Interviewer: What is the target, and where does the binder sit?

Designer: It is a chorismate mutase from Pseudomonadota. The binder, a nanobody, is modelled against a helix near the target's C-terminus and a neighbouring loop. All structures and outcomes here are predictions, untested by experiment.

Interviewer: The target sequence is: MERLNATRELEKFRVTIDNLDAALIHLLAERFRCTDAVGELKAKSGLPPKDEGREARQFARARDLATASNADPAVVENILKAVIHEVVKKHERIAAENLSR

The starting nanobody is: QVQLVESGGGLVQPGGSLRLSCVASGFTFTSSNIMFMGWFRQAPGKEREGLSLIALSGTGETSYSDSVKGRFTISRDNAKNTVYLQMNSLKPEDTAVYYCVAVEYLGGRRTLYWGQGTQVTVSS

Structure prediction before any mutation:
């Protein structure tokens, strides 16, 4: 009897998490469309695929936003590092393909 | 001053293998503005063709042209300042001069440095 109530409450949280995951994935997809366009521009313009100064500013901004949102800045930064790592891989691939033409 | 020296070319039968080496000097793979190294080739009467590039900084991403993908493998040895091209399943169409390249991004300029080339001949 009490297990049925707990199961029902868990399902409510899981529905919310599923909706939040959908929103997060849409934001990531749009972010990657934008960074793909940046990668093409960098390759066409002969700019380097990685910009450590820009990355440092992105991390500083992310920590500030996390703090303002009552999220752990270290956790948010680790997640953004993974995103930026994938973006740099894509920019390196785009640059290499442009150079090989 | 960047210098690239290729070696490992030669004569090989169709279906055979060769490993090309490119020893770099004038920079260190892990602490320079050289962001890619790799290989181009030029067959007689044809335009120079890009084959493979490897990122020296960042994620170490590799790329291959469709003509060599699956048959050629690029790699590096940071301690030896050397990039390799392992060439398997060689075809007569692979006969060319193979050039090592290094790509520098410095001061808003992109500069390509070339080796002297090494001949690969696949007899048919």
């Amino acid at each position: 009897m009490e297990r049925l109530n707990a199961t029902r409450e868990l399902e409510k949280f899981r529905v919310t998490i599923d909706n939040l995951d959908a929103a997060l994935i849409h934001l990531l997809a749009e972010r990657f469309r934008c960074t793909d366009a940046v990668g093409e521009l960098k390759a066409k313009s002969g700019l380097p695929p990685k910009d450590e100064g820009r990355e440092a500013r992105q991390f500083a901004r992310a920590r500030d936003l996390a703090t303002a949102s009552n999220a752990d800045p270290a956790v948010v930064e680790n997640i953004l590092k993974a995103v930026i790592h994938e973006v740099v891989k894509k920019h390196e691939r785009i640059a290499a393909e442009n150079l090989s033409r | 001053q960047v210098q690239l020296v290729e070696s490992g070319g030669g004569l090989v039968q169709p279906g055979g293998s060769l490993r090309l080496s490119c020893v770099a000097s004038g920079f260190t793979f892990t602490s320079s503005n050289i962001m890619f190294m790799g290989w181009f080739r030029q067959a007689p009467g044809k335009e120079r063709e890009g084959l493979s590039l490897i990122a020296l900084s960042g994620t170490g991403e590799t790329s291959y042209s469709d003509s060599v993908k699956g048959r050629f493998t690029i790699s590096r040895d940071n301690a030896k300042n050397t990039v390799y091209l392992q060439m398997n399943s060689l075809k007569p169409e692979d006969t060319a001069v193979y050039y090592c390249v290094a790509v520098e991004y410095l001061g808003g300029r992109r500069t390509l440095y070339w080796g002297q080339g090494t001949q690969v001949t696949v007899s048919s």

Numbering runs sequentially along each chain, with no antibody scheme. In the first trial, what does Phe36Leu + Tyr105Glu do to the nanobody?

Designer: It scores far below the starting design, which stays the reference, meaning the best design so far. The binder's Phe36, in CDR1, lies against target Pro49, Glu92, Ala95 and Leu99, while Tyr105, in CDR3, covers the target loop from Gly46 to Pro49. The variant has no reliable placement. Losing both rings probably leaves this largely nonpolar surface poorly covered.

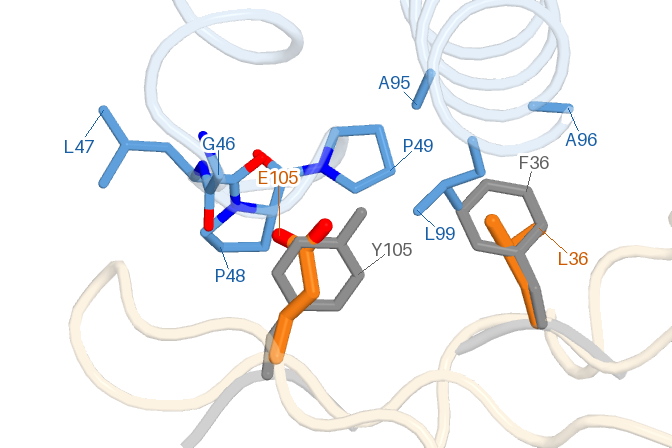
Phe36Leu + Tyr105Glu overlaid on the earlier pose near target Pro48, Pro49 and Leu99, with old side chains gray, new ones orange and target residues blue. Here and below, any dashes link polar atoms that lie close in one sampled model; the description keeps to bonds found in a majority of the models.

Interviewer: What about Thr59Ile + Leu112Thr?

Designer: That scores far below the reference. Thr59, in CDR2, touches target His85 and Lys89 and hydrogen-bonds to Glu92 through both backbone and side chain. The binder's Leu112 only grazes target Leu99. Isoleucine has no hydroxyl to offer, but the variant's placement is too uncertain to show a cause.

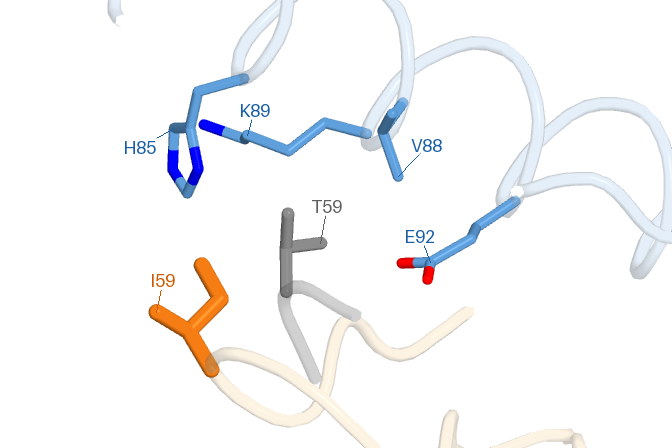
Thr59Ile overlaid on the earlier pose, beside target His85, Lys89 and Glu92.

Interviewer: How does Thr59Tyr + Glu61Val fare?

Designer: It scores above the reference and takes its place. Tyr59 gives up the hydrogen bonds to target Glu92 and lies along His85, Val88 and Lys89. Val61 trades a salt bridge with target Arg93 for packing against Lys89, Glu92 and Arg93. Those charged residues have long carbon stems, which may suit a nonpolar partner, though the trial cannot separate the two replacements.

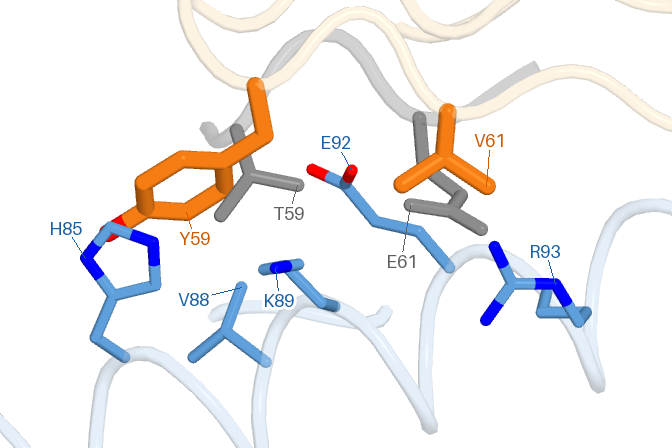
Thr59Tyr + Glu61Val with target His85, Val88, Lys89, Glu92 and Arg93.

Interviewer: And Tyr59Gln + Val61Asn, at the same positions?

Designer: The pair scores far below the reference. The ring and the valine had covered the target helix between His85 and Arg93, and with two amides no dependable binding arrangement is predicted. I infer that this stretch favors some nonpolar cover.

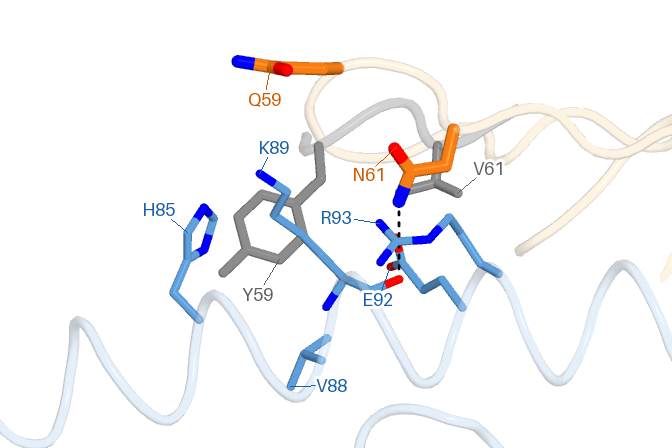
Tyr59Gln + Val61Asn with target His85, Val88, Lys89, Glu92 and Arg93.

Interviewer: What happens with Ser31Asn + Ala55Ser?

Designer: This scores above the reference, and both are carried forward. Binder position 31 has no stable target contact before or after. Ala55 simply touches target Glu92, whereas Ser55 hydrogen-bonds to it. A small hydroxyl beside a carboxylate is a plausible gain, though Asn31 could contribute indirectly.

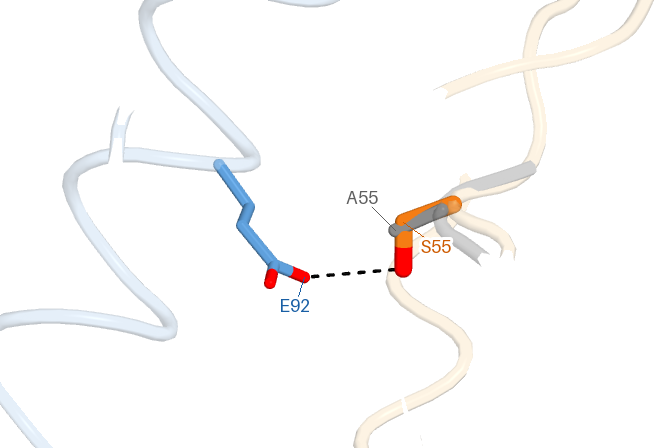
Ala55Ser beside target Glu92.

Interviewer: What does Ser55Ala + Tyr59Thr give?

Designer: It scores about level with the reference, which keeps Ser55 and Tyr59. Ala55 loses the hydrogen bond to target Glu92, but Thr59 makes one, while giving up His85 and Val88. The binder's Met35 also picks up target Pro48. These changes may offset each other, and they suggest tyrosine is not essential at 59.

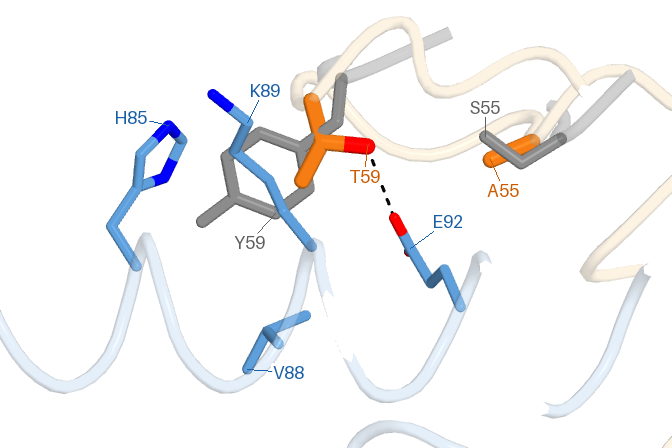
Ser55Ala + Tyr59Thr with target His85, Val88, Lys89 and Glu92.

Interviewer: How about Phe36Arg + Val61Asp?

Designer: It scores far below the reference. Phe36 had rested on a patch including target Ala95, Ala96 and Leu99, and Val61 beside target Glu92. The variant cannot be placed with confidence. In the old arrangement, arginine would probably bury a charge, and aspartate would face a like charge.

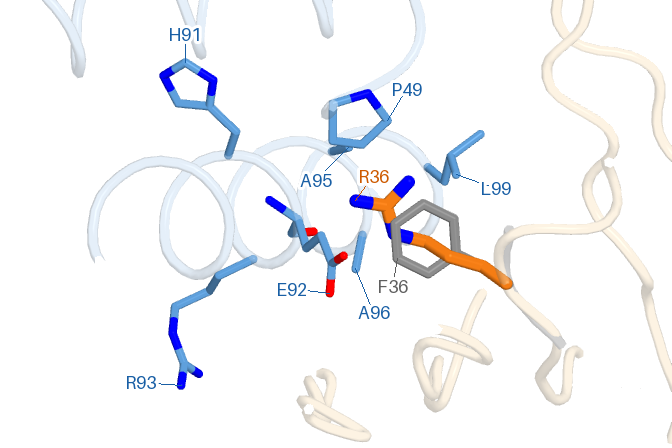
Phe36Arg overlaid on the earlier pose, among target Pro49, Glu92, Ala95, Ala96 and Leu99.

Interviewer: And Met35Lys + Gly58Ser?

Designer: That scores above the reference and becomes the new one. Met35 had touched target Pro49, but Lys35 has no lasting contact, and neither does glycine or serine at 58. Elsewhere, the binder's Ser55 adds packing against target Glu92. The contacts don't really explain the improvement.

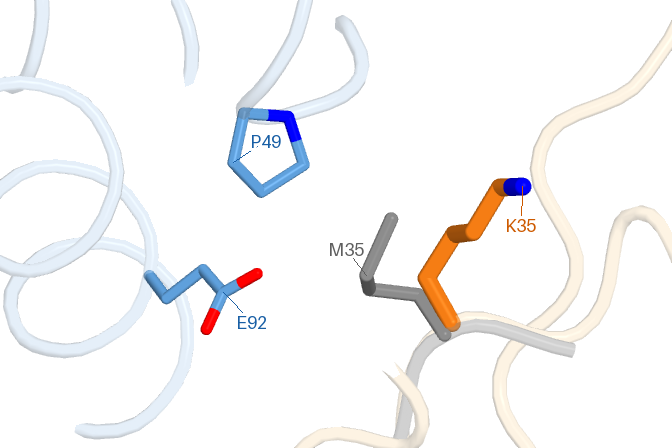
Met35Lys with target Pro49 and Glu92.

Interviewer: What comes of Leu53Gly + Ser57Lys?

Designer: The variant scores far below the reference. In CDR2, Leu53 had covered target Ala96 and Leu99, and Ser57 had hydrogen-bonded to target Glu92. No trustworthy pose emerges afterwards. Glycine removes the nonpolar side chain and lysine may be too long to replace the serine's bond, so either could be responsible.

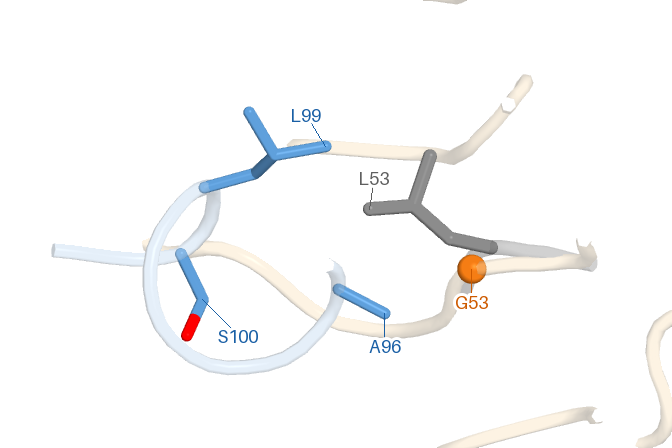
Leu53Gly with target Ala96, Leu99 and Ser100.

Interviewer: Where does Phe36Met + Val61Ser land?

Designer: It scores far below the reference. Met36 keeps target Ala95 and Ala96 but loses Pro49, Glu92 and Leu99. Ser61 gains a hydrogen bond to target Glu92 while losing valine's contacts with Lys89 and Arg93. One new bond apparently cannot repay so much lost packing.

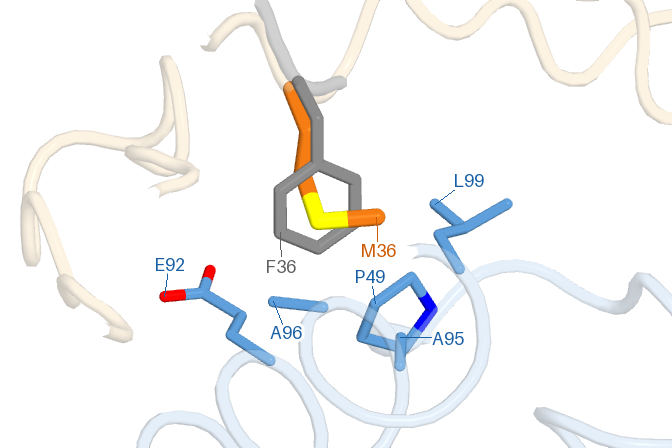
Phe36Met with target Pro49, Glu92, Ala95, Ala96 and Leu99.

Interviewer: What about Val61Asp + Arg110Thr?

Designer: This too scores far below the reference. Arg110, in CDR3, had hydrogen-bonded to the backbone of target Ala43 and leaned on Gly46 and Leu99, a span threonine is probably too short for. Aspartate again replaces valine's packing with an acid near target Glu92. With no reliable pose for the variant, both explanations are inferences.

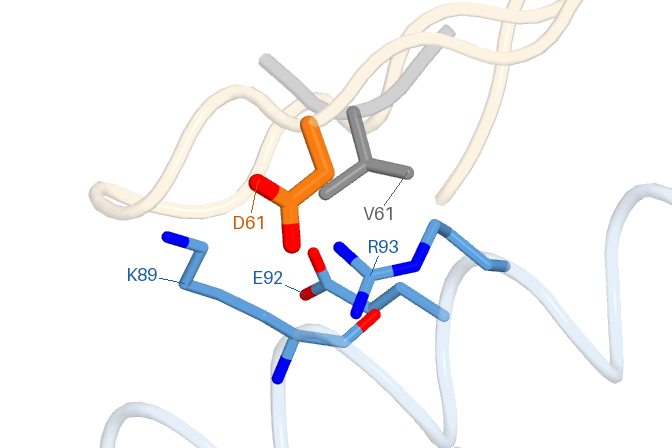
Val61Asp with target Lys89, Glu92 and Arg93.

Interviewer: How does Phe36Met + Tyr59Leu compare?

Designer: It scores far below the reference. Leu59 keeps tyrosine's target partners and adds Glu92. Met36 reaches target Ala95, Ala96 and Leu99, but again misses Pro49 and Glu92. That points tentatively to position 36, where a flexible chain may not bridge helix and loop as a broad ring does.

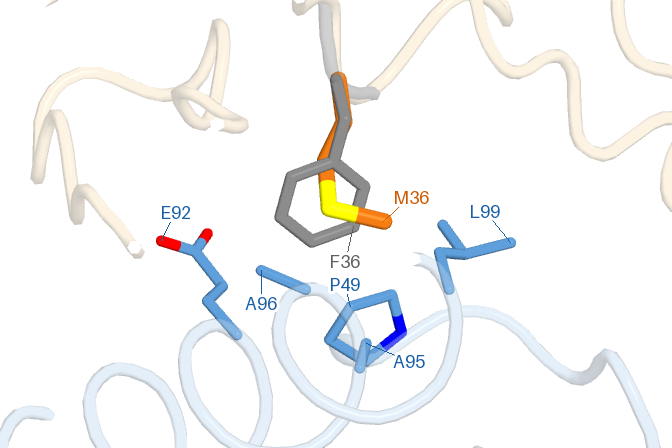
Phe36Met among target Pro49, Glu92, Ala95, Ala96 and Leu99.

Interviewer: And the trial with Leu53Asn + Arg110Ser?

Designer: That one scores far below the reference. Asn53 keeps leucine's contacts and adds hydrogen bonds to target Ser100 and the Ala96 backbone, and the binder's Ser63 also gains contacts on the helix. But Ser110 retains only target Gly46, Val61 loses target Lys89, and Tyr105 loses target Pro49. The added polar bonds may not make up for a looser fit at the loop.

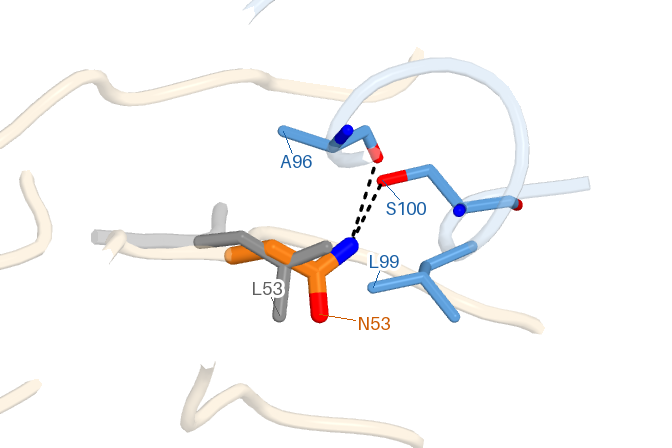
Leu53Asn with target Ala96, Leu99 and Ser100.

Interviewer: What does Ser57Lys + Leu112Lys do?

Designer: It scores far below the reference. Lys57 loses serine's hydrogen bond to target Glu92 and forms no stable contact, despite the opposite charge. Lys112 skims target Leu99 as leucine did, and Tyr105 loses target Pro49. Both trials containing Lys57 fare badly, which suggests the short donor matters, though neither isolates it.

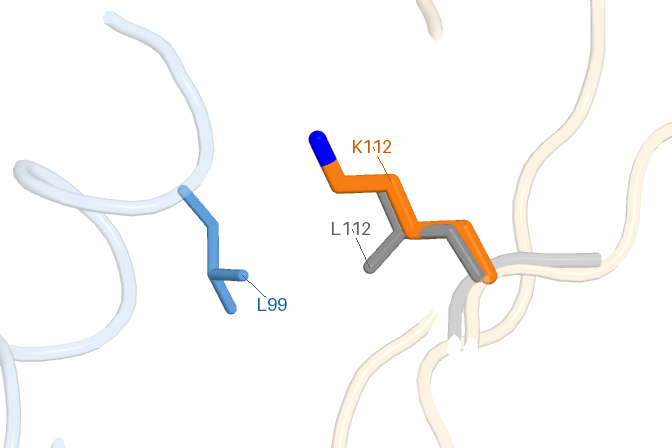
Leu112Lys beside target Leu99.

Interviewer: How about Phe36Tyr + Tyr59Arg?

Designer: The pair scores far below the reference. Tyr36 hydrogen-bonds to the backbone of target Glu92, but both it and Tyr105 lose target Pro49. Arg59 keeps the helix contacts and forms a salt bridge with target Glu92, yet comes close to the target's positive Lys50. The binder's Ser55 also loses its packing. Repulsion and poorer loop contact may outweigh the new bonds.

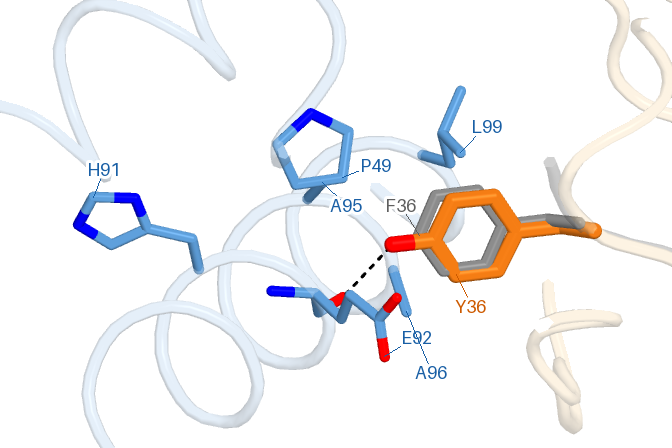
Phe36Tyr with target Pro49, Glu92, Ala95, Ala96 and Leu99.

Interviewer: What happens with Arg110Trp + Leu112Met?

Designer: It scores below the reference, a milder drop than the others. Trp110 hydrogen-bonds to the target backbone at Gly46 instead of Ala43, and touches Gly46, Pro48 and Leu99. Met112 stays marginal. The binder's Phe40 gains target Ser100, but Phe36, Ser55 and Tyr105 lose packing against target Pro49, Glu92 and Gly46 respectively. The bulky ring may do part of arginine's job while shifting the rest of the interface.

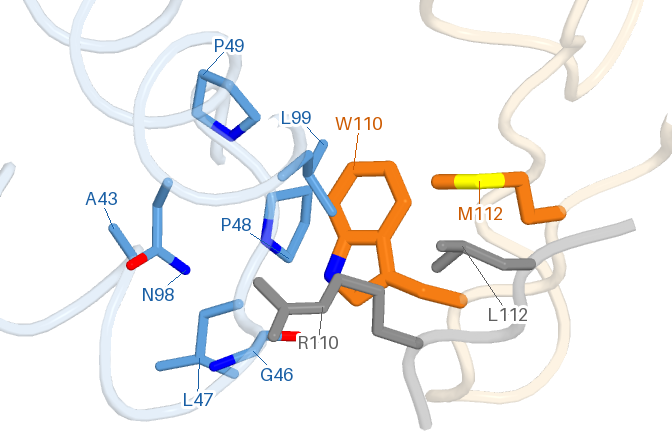
Arg110Trp + Leu112Met with target Ala43, Gly46, Pro48 and Leu99.

Interviewer: And Phe36Met + Tyr105His?

Designer: That scores far below the reference. Met36 holds only target Ala95 and Ala96. His105 hydrogen-bonds to the backbone of target Gly46 but no longer reaches Pro49. Target Leu99 gains the binder's Leu112 and loses its Arg110. Neither replacement covers the proline that both original rings touched, a plausible reason for the drop.

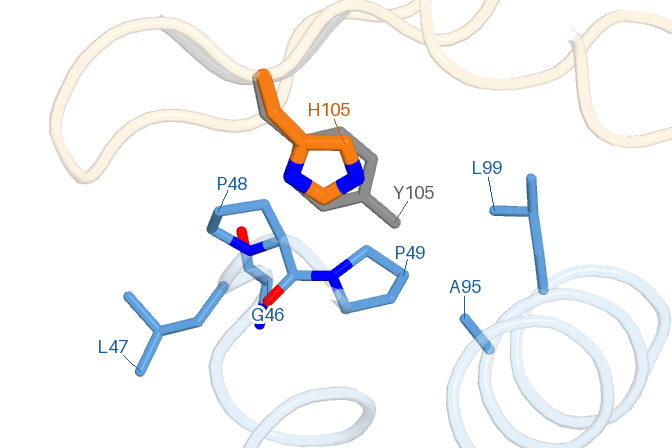
Tyr105His with target Gly46, Leu47, Pro48 and Pro49.

Interviewer: Which design comes out best overall?

Designer: The one carrying Ser31Asn + Met35Lys + Ala55Ser + Gly58Ser + Thr59Tyr + Glu61Val. It scores far above the start, and its interface is predicted with moderate confidence.

Its sequence is: QVQLVESGGGLVQPGGSLRLSCVASGFTFTNSNIKFMGWFRQAPGKEREGLSLISLSSYGVTSYSDSVKGRFTISRDNAKNTVYLQMNSLKPEDTAVYYCVAVEYLGGRRTLYWGQGTQVTVSS

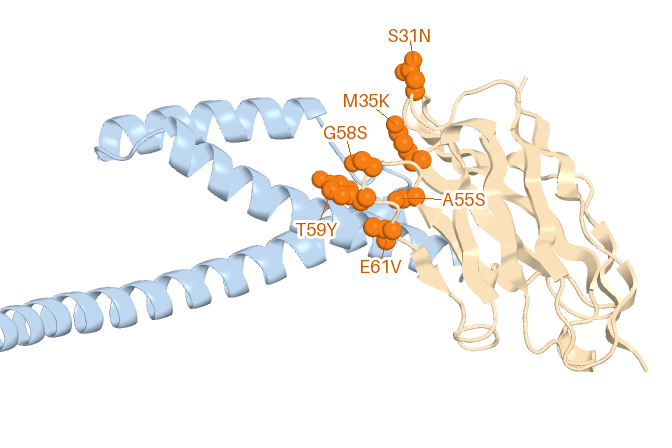
The whole final complex, with the target pale blue, the binder pale orange and side chains that differ from the start as orange spheres.

Interviewer: So what does this target want from a binder?

Designer: Since replacements came in pairs, each position's role is an inference. The predictions favor nonpolar cover across helix and loop: phenylalanine at binder position 36, spanning target Pro49 to Leu99, tyrosine at 105 along the loop, and leucine at 53 over target Ala96 and Leu99. They also favor a long arginine at 110, reaching the backbone of target Ala43.

Around target Glu92, they favor small hydroxyl donors at binder positions 55 and 57, and valine at 61 against the stems of the charged helix residues. Tyrosine suits 59, although threonine does about as well when paired with Ala55.

They disfavor designs that give up the rings at 36 and 105, shorten 110, put lysine at 57 or make 53 or 61 polar. Above all, they disfavor trading away packing, especially on target Pro49, for an extra hydrogen bond or salt bridge.